The target is the transcriptional activatory protein BadR from Alphaproteobacteria.

Target sequence: MPVHSSLAANSAKHKEDTKKSVDKMALRVWIRMFACTQLVEKRVRKLLRKKYNTTLPRFDVLAQLDSSNGTLSMGDLSQRLMVTTGNVTGLIDLMEQEGLVERHPHPTDRRSTLVQMTALGEQLCSTAMPAHQEWIQEMLKGMAEDELSQLHQLLGKTKAAIAAREDQWEQKRTRAE

Starting minibinder: SKDLEEAGYSPETVEMIEELEEIIENAEEDIDEEDDPGDDDSIYNQQVIEAAEAMIRGLLSEQ

Every structure and binding effect described here is a computational prediction rather than a measurement.

## Variant 1: E15L, E62L

The binder mutations E15L and E62L are expected to reduce affinity relative to the starting design, which remains the template (the best design so far). E15, on helix 2, forms salt bridges with BadR's R28 and R32, which uncharged leucine cannot replace. On helix 3, position 62 merely trades a glancing contact with target K24 for one with L27. Binder N26 and E29 also let go of target K42.

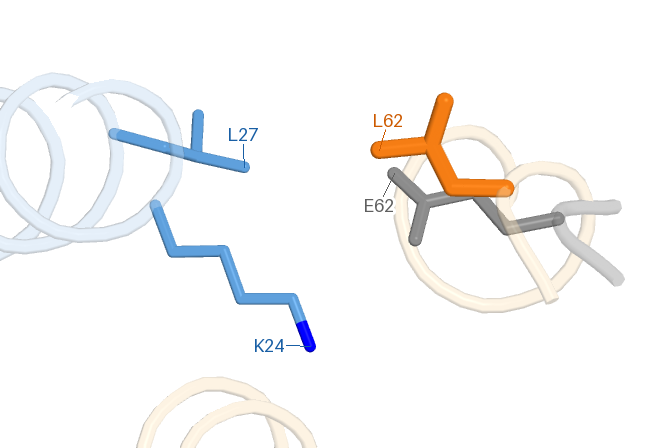
E62L beside target K24 and L27, with the old side chain in gray, the new one in orange and target residues in blue. These views use one predicted model apiece and draw its polar contacts as dashes; the text counts only contacts that most of the models share.

## Variant 2: E15Y, I23Y

Together, E15Y and I23Y are expected to reduce affinity sharply. No reliable bound structure emerges, so the cause is uncertain. Tyrosine removes the charge at 15 and may be too bulky at 23, where isoleucine fits against target F34, A35 and Q38.

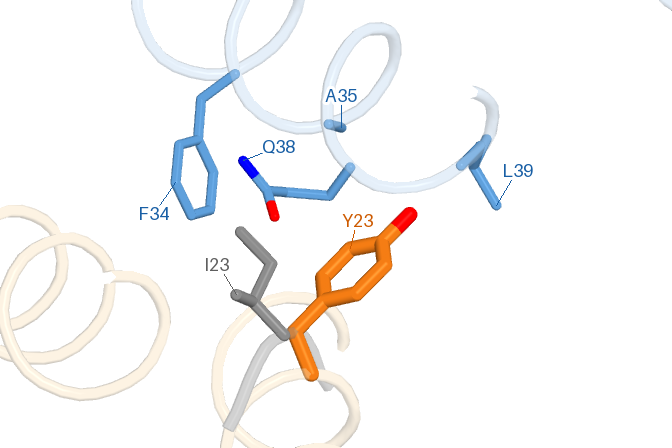
I23Y with target F34, A35, Q38 and L39.

## Variant 3: N26D, D32E, D41Q

Reduced affinity is expected from N26D, D32E and D41Q. Binder D26 gains a salt bridge to target K42, and position 32 stays out of contact. On helix 3, Q41 hydrogen-bonds to target R45 but gives up aspartate's salt bridges to R45 and R49. Both it and neighboring D40 lose hold of target T55. These losses may outweigh the gains.

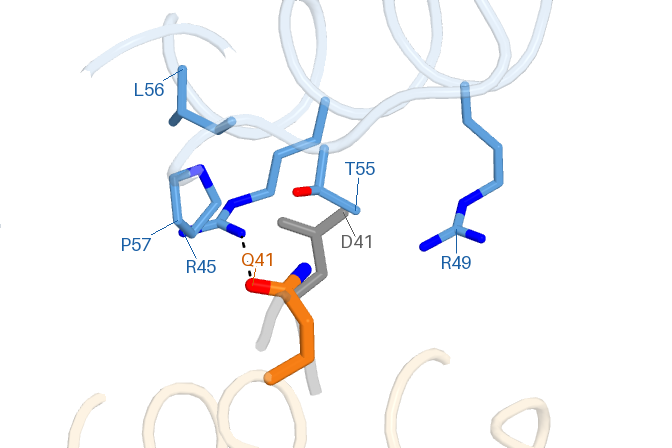
D41Q among target R45, R49, T55, L56 and P57.

## Variant 4: E12D, N26Q, E33Q

Combining E12D, N26Q and E33Q on helix 2 is expected to reduce affinity. The binder shifts, and D12 gains a salt bridge to target R28 while E15 loses its own. Q26 still rests against target K42, but without asparagine's hydrogen bond.

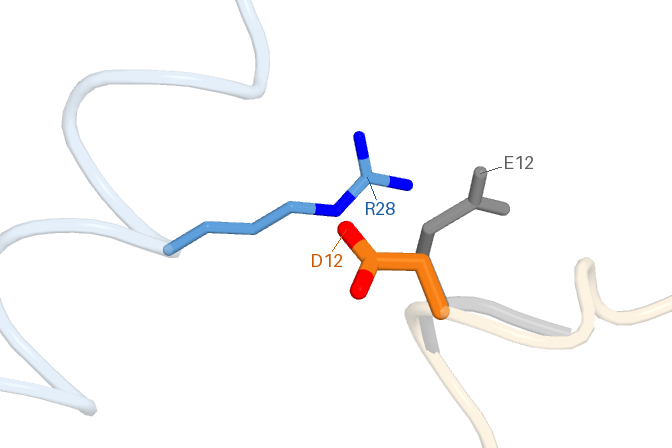
E12D near target R28, with the old binder overlaid on the new pose.

## Variant 5: E12F, I23V

With E12F and I23V, expected affinity falls steeply, and the binder cannot be placed with confidence. E12 normally lies against target R28, so an aromatic ring may suit that charged patch poorly, though this pair cannot separate its effect from valine's.

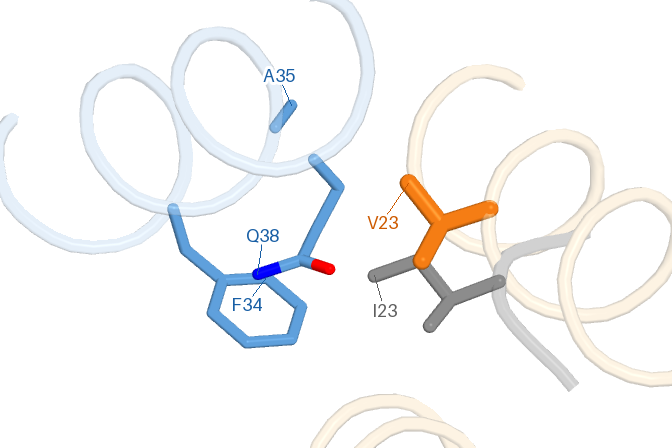
I23V beside target F34, A35 and Q38.

## Variant 6: E12G, E15S

E12G and E15S are expected to reduce affinity greatly. G12 only grazes target R28, and S15 loses the salt bridges to R28 and R32. Small, neutral residues probably lack both the reach and the charge these arginines favor. Farther away, binder D40 and D41 slip off target T55.

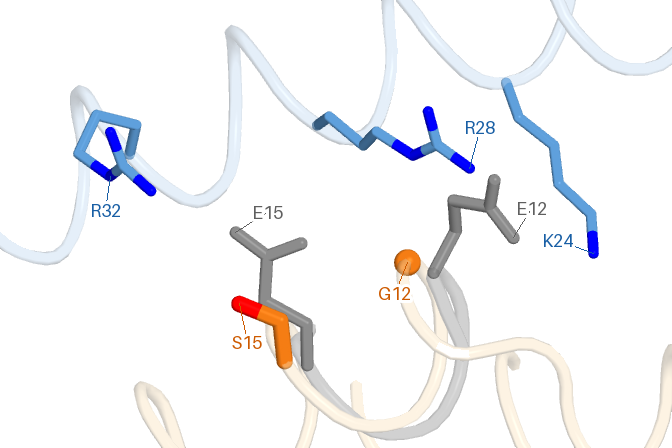
E12G and E15S with target K24, R28 and R32.

## Variant 7: T13D, E15I, A52Y

A large reduction in affinity is expected for T13D, E15I and A52Y. In the template, T13 hydrogen-bonds to target K24, E15 pairs with the arginines, and A52 brushes target F34. Lost charge at 15 or crowding at 52 could matter, but there is no dependable structure to check.

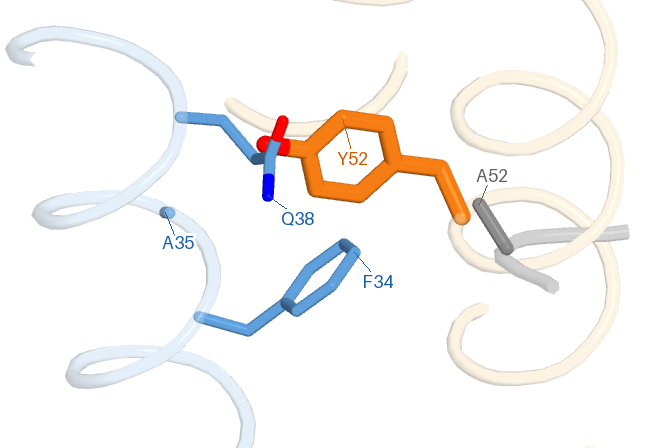
A52Y near target F34, A35 and Q38.

## Variant 8: E12A, L20V

Shortening two side chains through E12A and L20V is expected to reduce affinity. A12 no longer reaches target R28, while V20 keeps target I31 but loses F34. Either loss could contribute by leaving less surface buried.

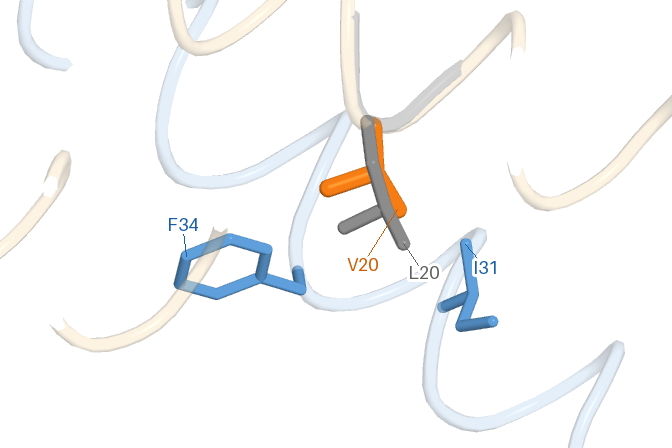
L20V beside target I31 and F34.

## Variant 9: E15W, L59P

E15W paired with L59P is expected to reduce affinity severely, and no convincing binding arrangement appears. Tryptophan cannot supply E15's salt bridges. L59 only skims target L27 and I31, but proline there could distort helix 3.

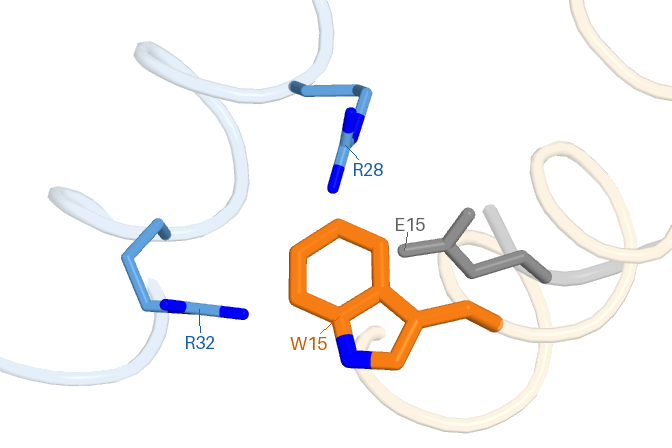
E15W with target R28 and R32.

## Variant 10: I23V, D41E

I23V and D41E are expected to leave affinity about the same, so the template stands. The smaller V23 still meets target F34, A35 and Q38. Binder E41 preserves the salt bridges to target R45 and R49, although positions 40 and 41 lose contact with T55.

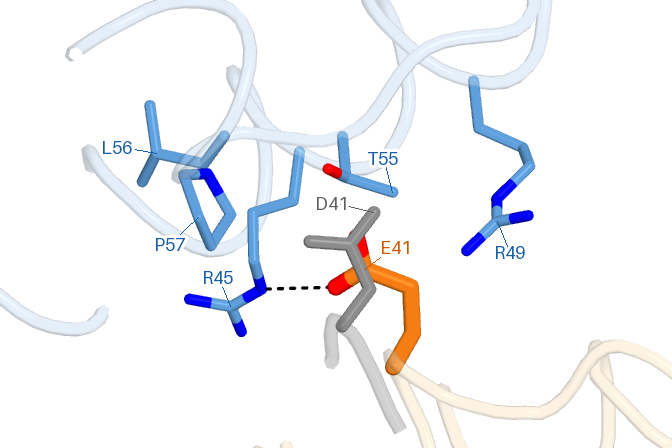
D41E among target R45, R49, T55, L56 and P57.

## Variant 11: E12D, A52L

Affinity is expected to drop with E12D and A52L. D12 adds a salt bridge to target R28. Binder L52 and V48 now press against target F34, while L20 and M55 lose it. The larger residue at 52 may be displacing good packing.

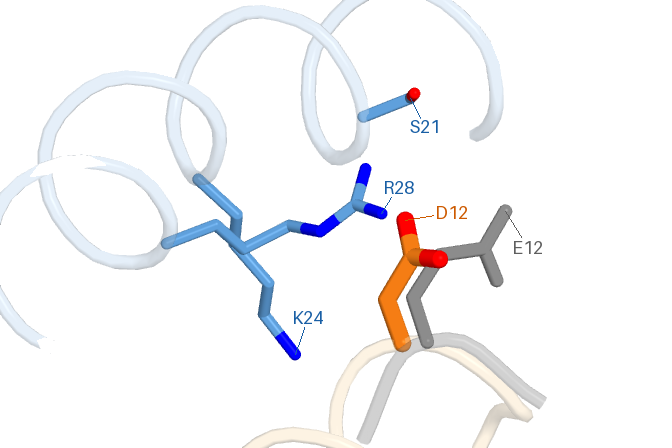
E12D near target S21, K24 and R28.

## Variant 12: I23Y, D30Y

Introducing I23Y and D30Y is expected to reduce affinity sharply, leaving no trustworthy model of the complex. Tyrosine at 23 again suggests crowding around target F34, A35 and Q38, but replacing D30, which lies against target K42, could also contribute.

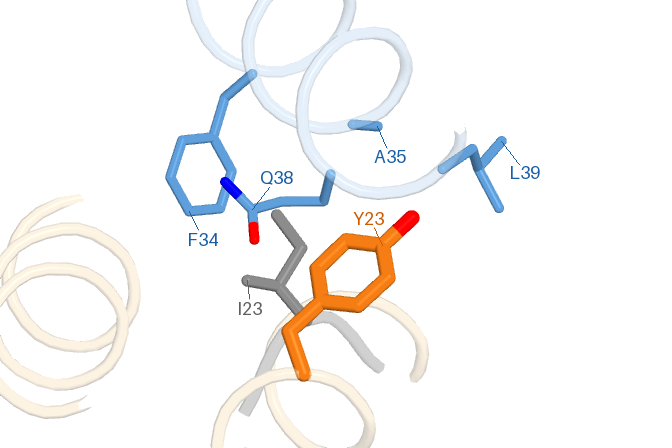
I23Y beside target F34, A35, Q38 and L39.

## Variant 13: D41I, V48F, L59F

The helix 3 mutations D41I, V48F and L59F are expected to reduce affinity greatly. I41 touches target R45 but forfeits the salt bridges. F48 moves from target Q38 to F34, T37 and E41, and F59 settles against target L27. The binder shifts and its N26 leaves target K42, so the added hydrophobic bulk seems a poor trade for polar contacts.

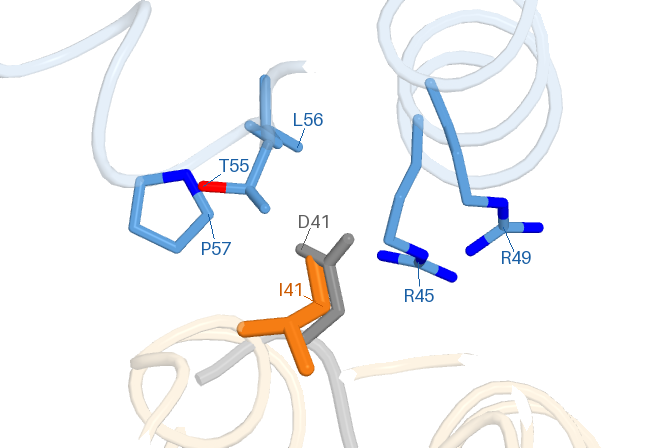
D41I with target R45, R49, T55, L56 and P57.

## Variant 14: D41Q, V48T, A51K

D41Q, V48T and A51K are expected to enhance affinity, and all three enter the template. Q41 exchanges salt bridges for a hydrogen bond to the backbone of target L56. T48, similar in size to valine but carrying a hydroxyl, hydrogen-bonds to target Q38 and contacts F34, which K51 only brushes. Binder D40 also reaches target L91, while Y44 loses hydrogen bonds to target Q38 and E41.

Well-placed polar groups may explain the gain. However, D41Q also appears in variant 3, where predicted affinity falls, and no single mutation can take the credit.

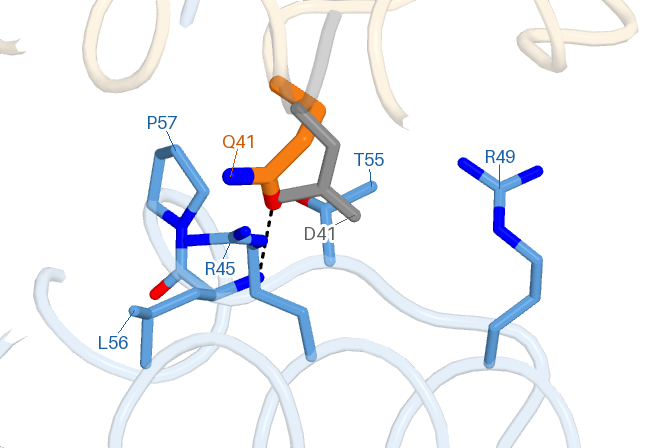
D41Q beside target R45, R49, T55, L56 and P57.

## Variant 15: I23V, A27L

On this template, I23V and A27L are expected to enhance affinity, and both are kept. V23 retains isoleucine's partners, while L27 makes light contact with target Q38 and R45. Binder Q41 now meets target T55, and Y44 regains its hydrogen bond to target E41. Other contacts disappear, including binder E29's salt bridge to target K42, so the source of the gain is unclear.

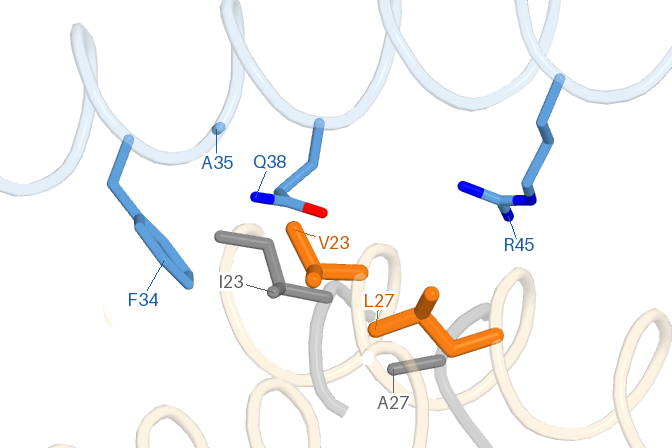
I23V and A27L with target F34, A35, Q38 and R45.

## Variant 16: V14I, D39S, Y44R

Little change in affinity is expected from V14I, D39S and Y44R, and none is carried forward. Positions 14 and 39 make no lasting contact with BadR. R44 replaces tyrosine's hydrogen bond with salt bridges to target E41 and D60, and lies against L56 and P57. The cost of stripping water from these charges may offset their pairing.

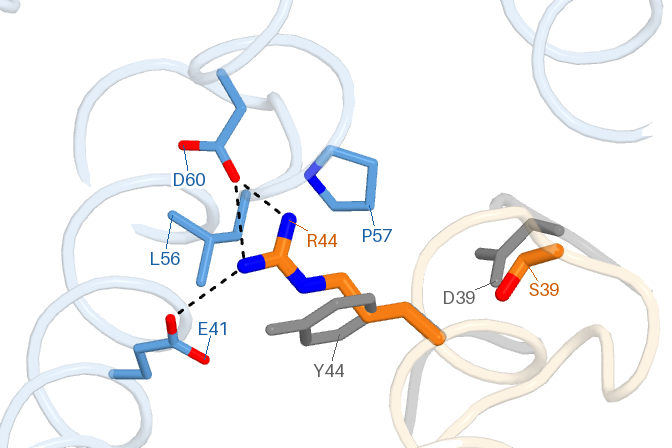
Y44R and D39S with target E41, L56, P57 and D60.

## Variant 17: S1N, E34I

S1N and E34I are expected to enhance affinity, and both join the template. Position 1, in a loop, stays out of contact. E34 has no stable partner in the preceding template, whereas I34 rests against target R49, plausibly using the nonpolar stretch of the arginine side chain. Nearby, binder D30 and the backbone of N26 engage target R45, and E33 forms a salt bridge with target K46. This end of helix 2 appears better seated.

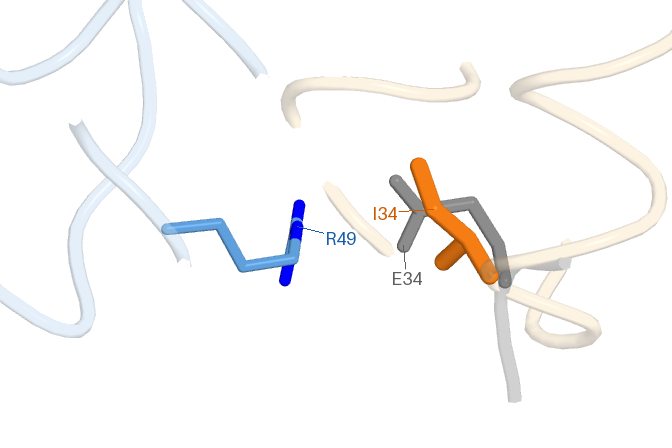
E34I beside target R49.

## What BadR wants from a binder

Variant 17 is the best design overall, carrying S1N, I23V, A27L, E34I, D41Q, V48T and A51K. Its interface is confidently modelled, and its expected affinity is far above that of the starting design.

Final sequence: NKDLEEAGYSPETVEMIEELEEVIENLEEDIDEIDDPGDDQSIYNQQTIEKAEAMIRGLLSEQ

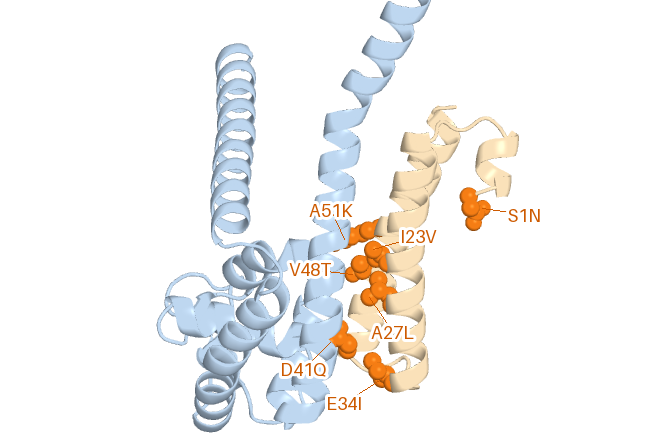
The final complex, with BadR in pale blue, the binder in pale orange and side chains that differ from the start as orange spheres.

The predictions favor a snug hydrophobic center flanked by polar and acidic residues. In the center, binder M16, L20, V23, T48, A52 and M55 cover target L27, W30, I31, F34, A35 and Q38. Valine or isoleucine suits position 23, and compact side chains suit 48 and 52.

On one flank, binder E15 and E19 supply negative charge to the target's R28 and R32 patch, E12 lies against R28, and S10 and T13 hydrogen-bond to target K24. On the other, binder D30, E33 and D40 pair with target R45, K46 and R58, while nonpolar I34 meets R49. Binder N26, Q41 and Y44 add hydrogen bonds to target K42, the L56 backbone and E41, respectively.

The predictions argue against removing the charge at binder position 15, replacing E12, shortening L20, placing aromatic rings at 23, 48 or 52, or putting proline in helix 3. Each of these changes appears only alongside other mutations, so the warnings are inferences from combinations.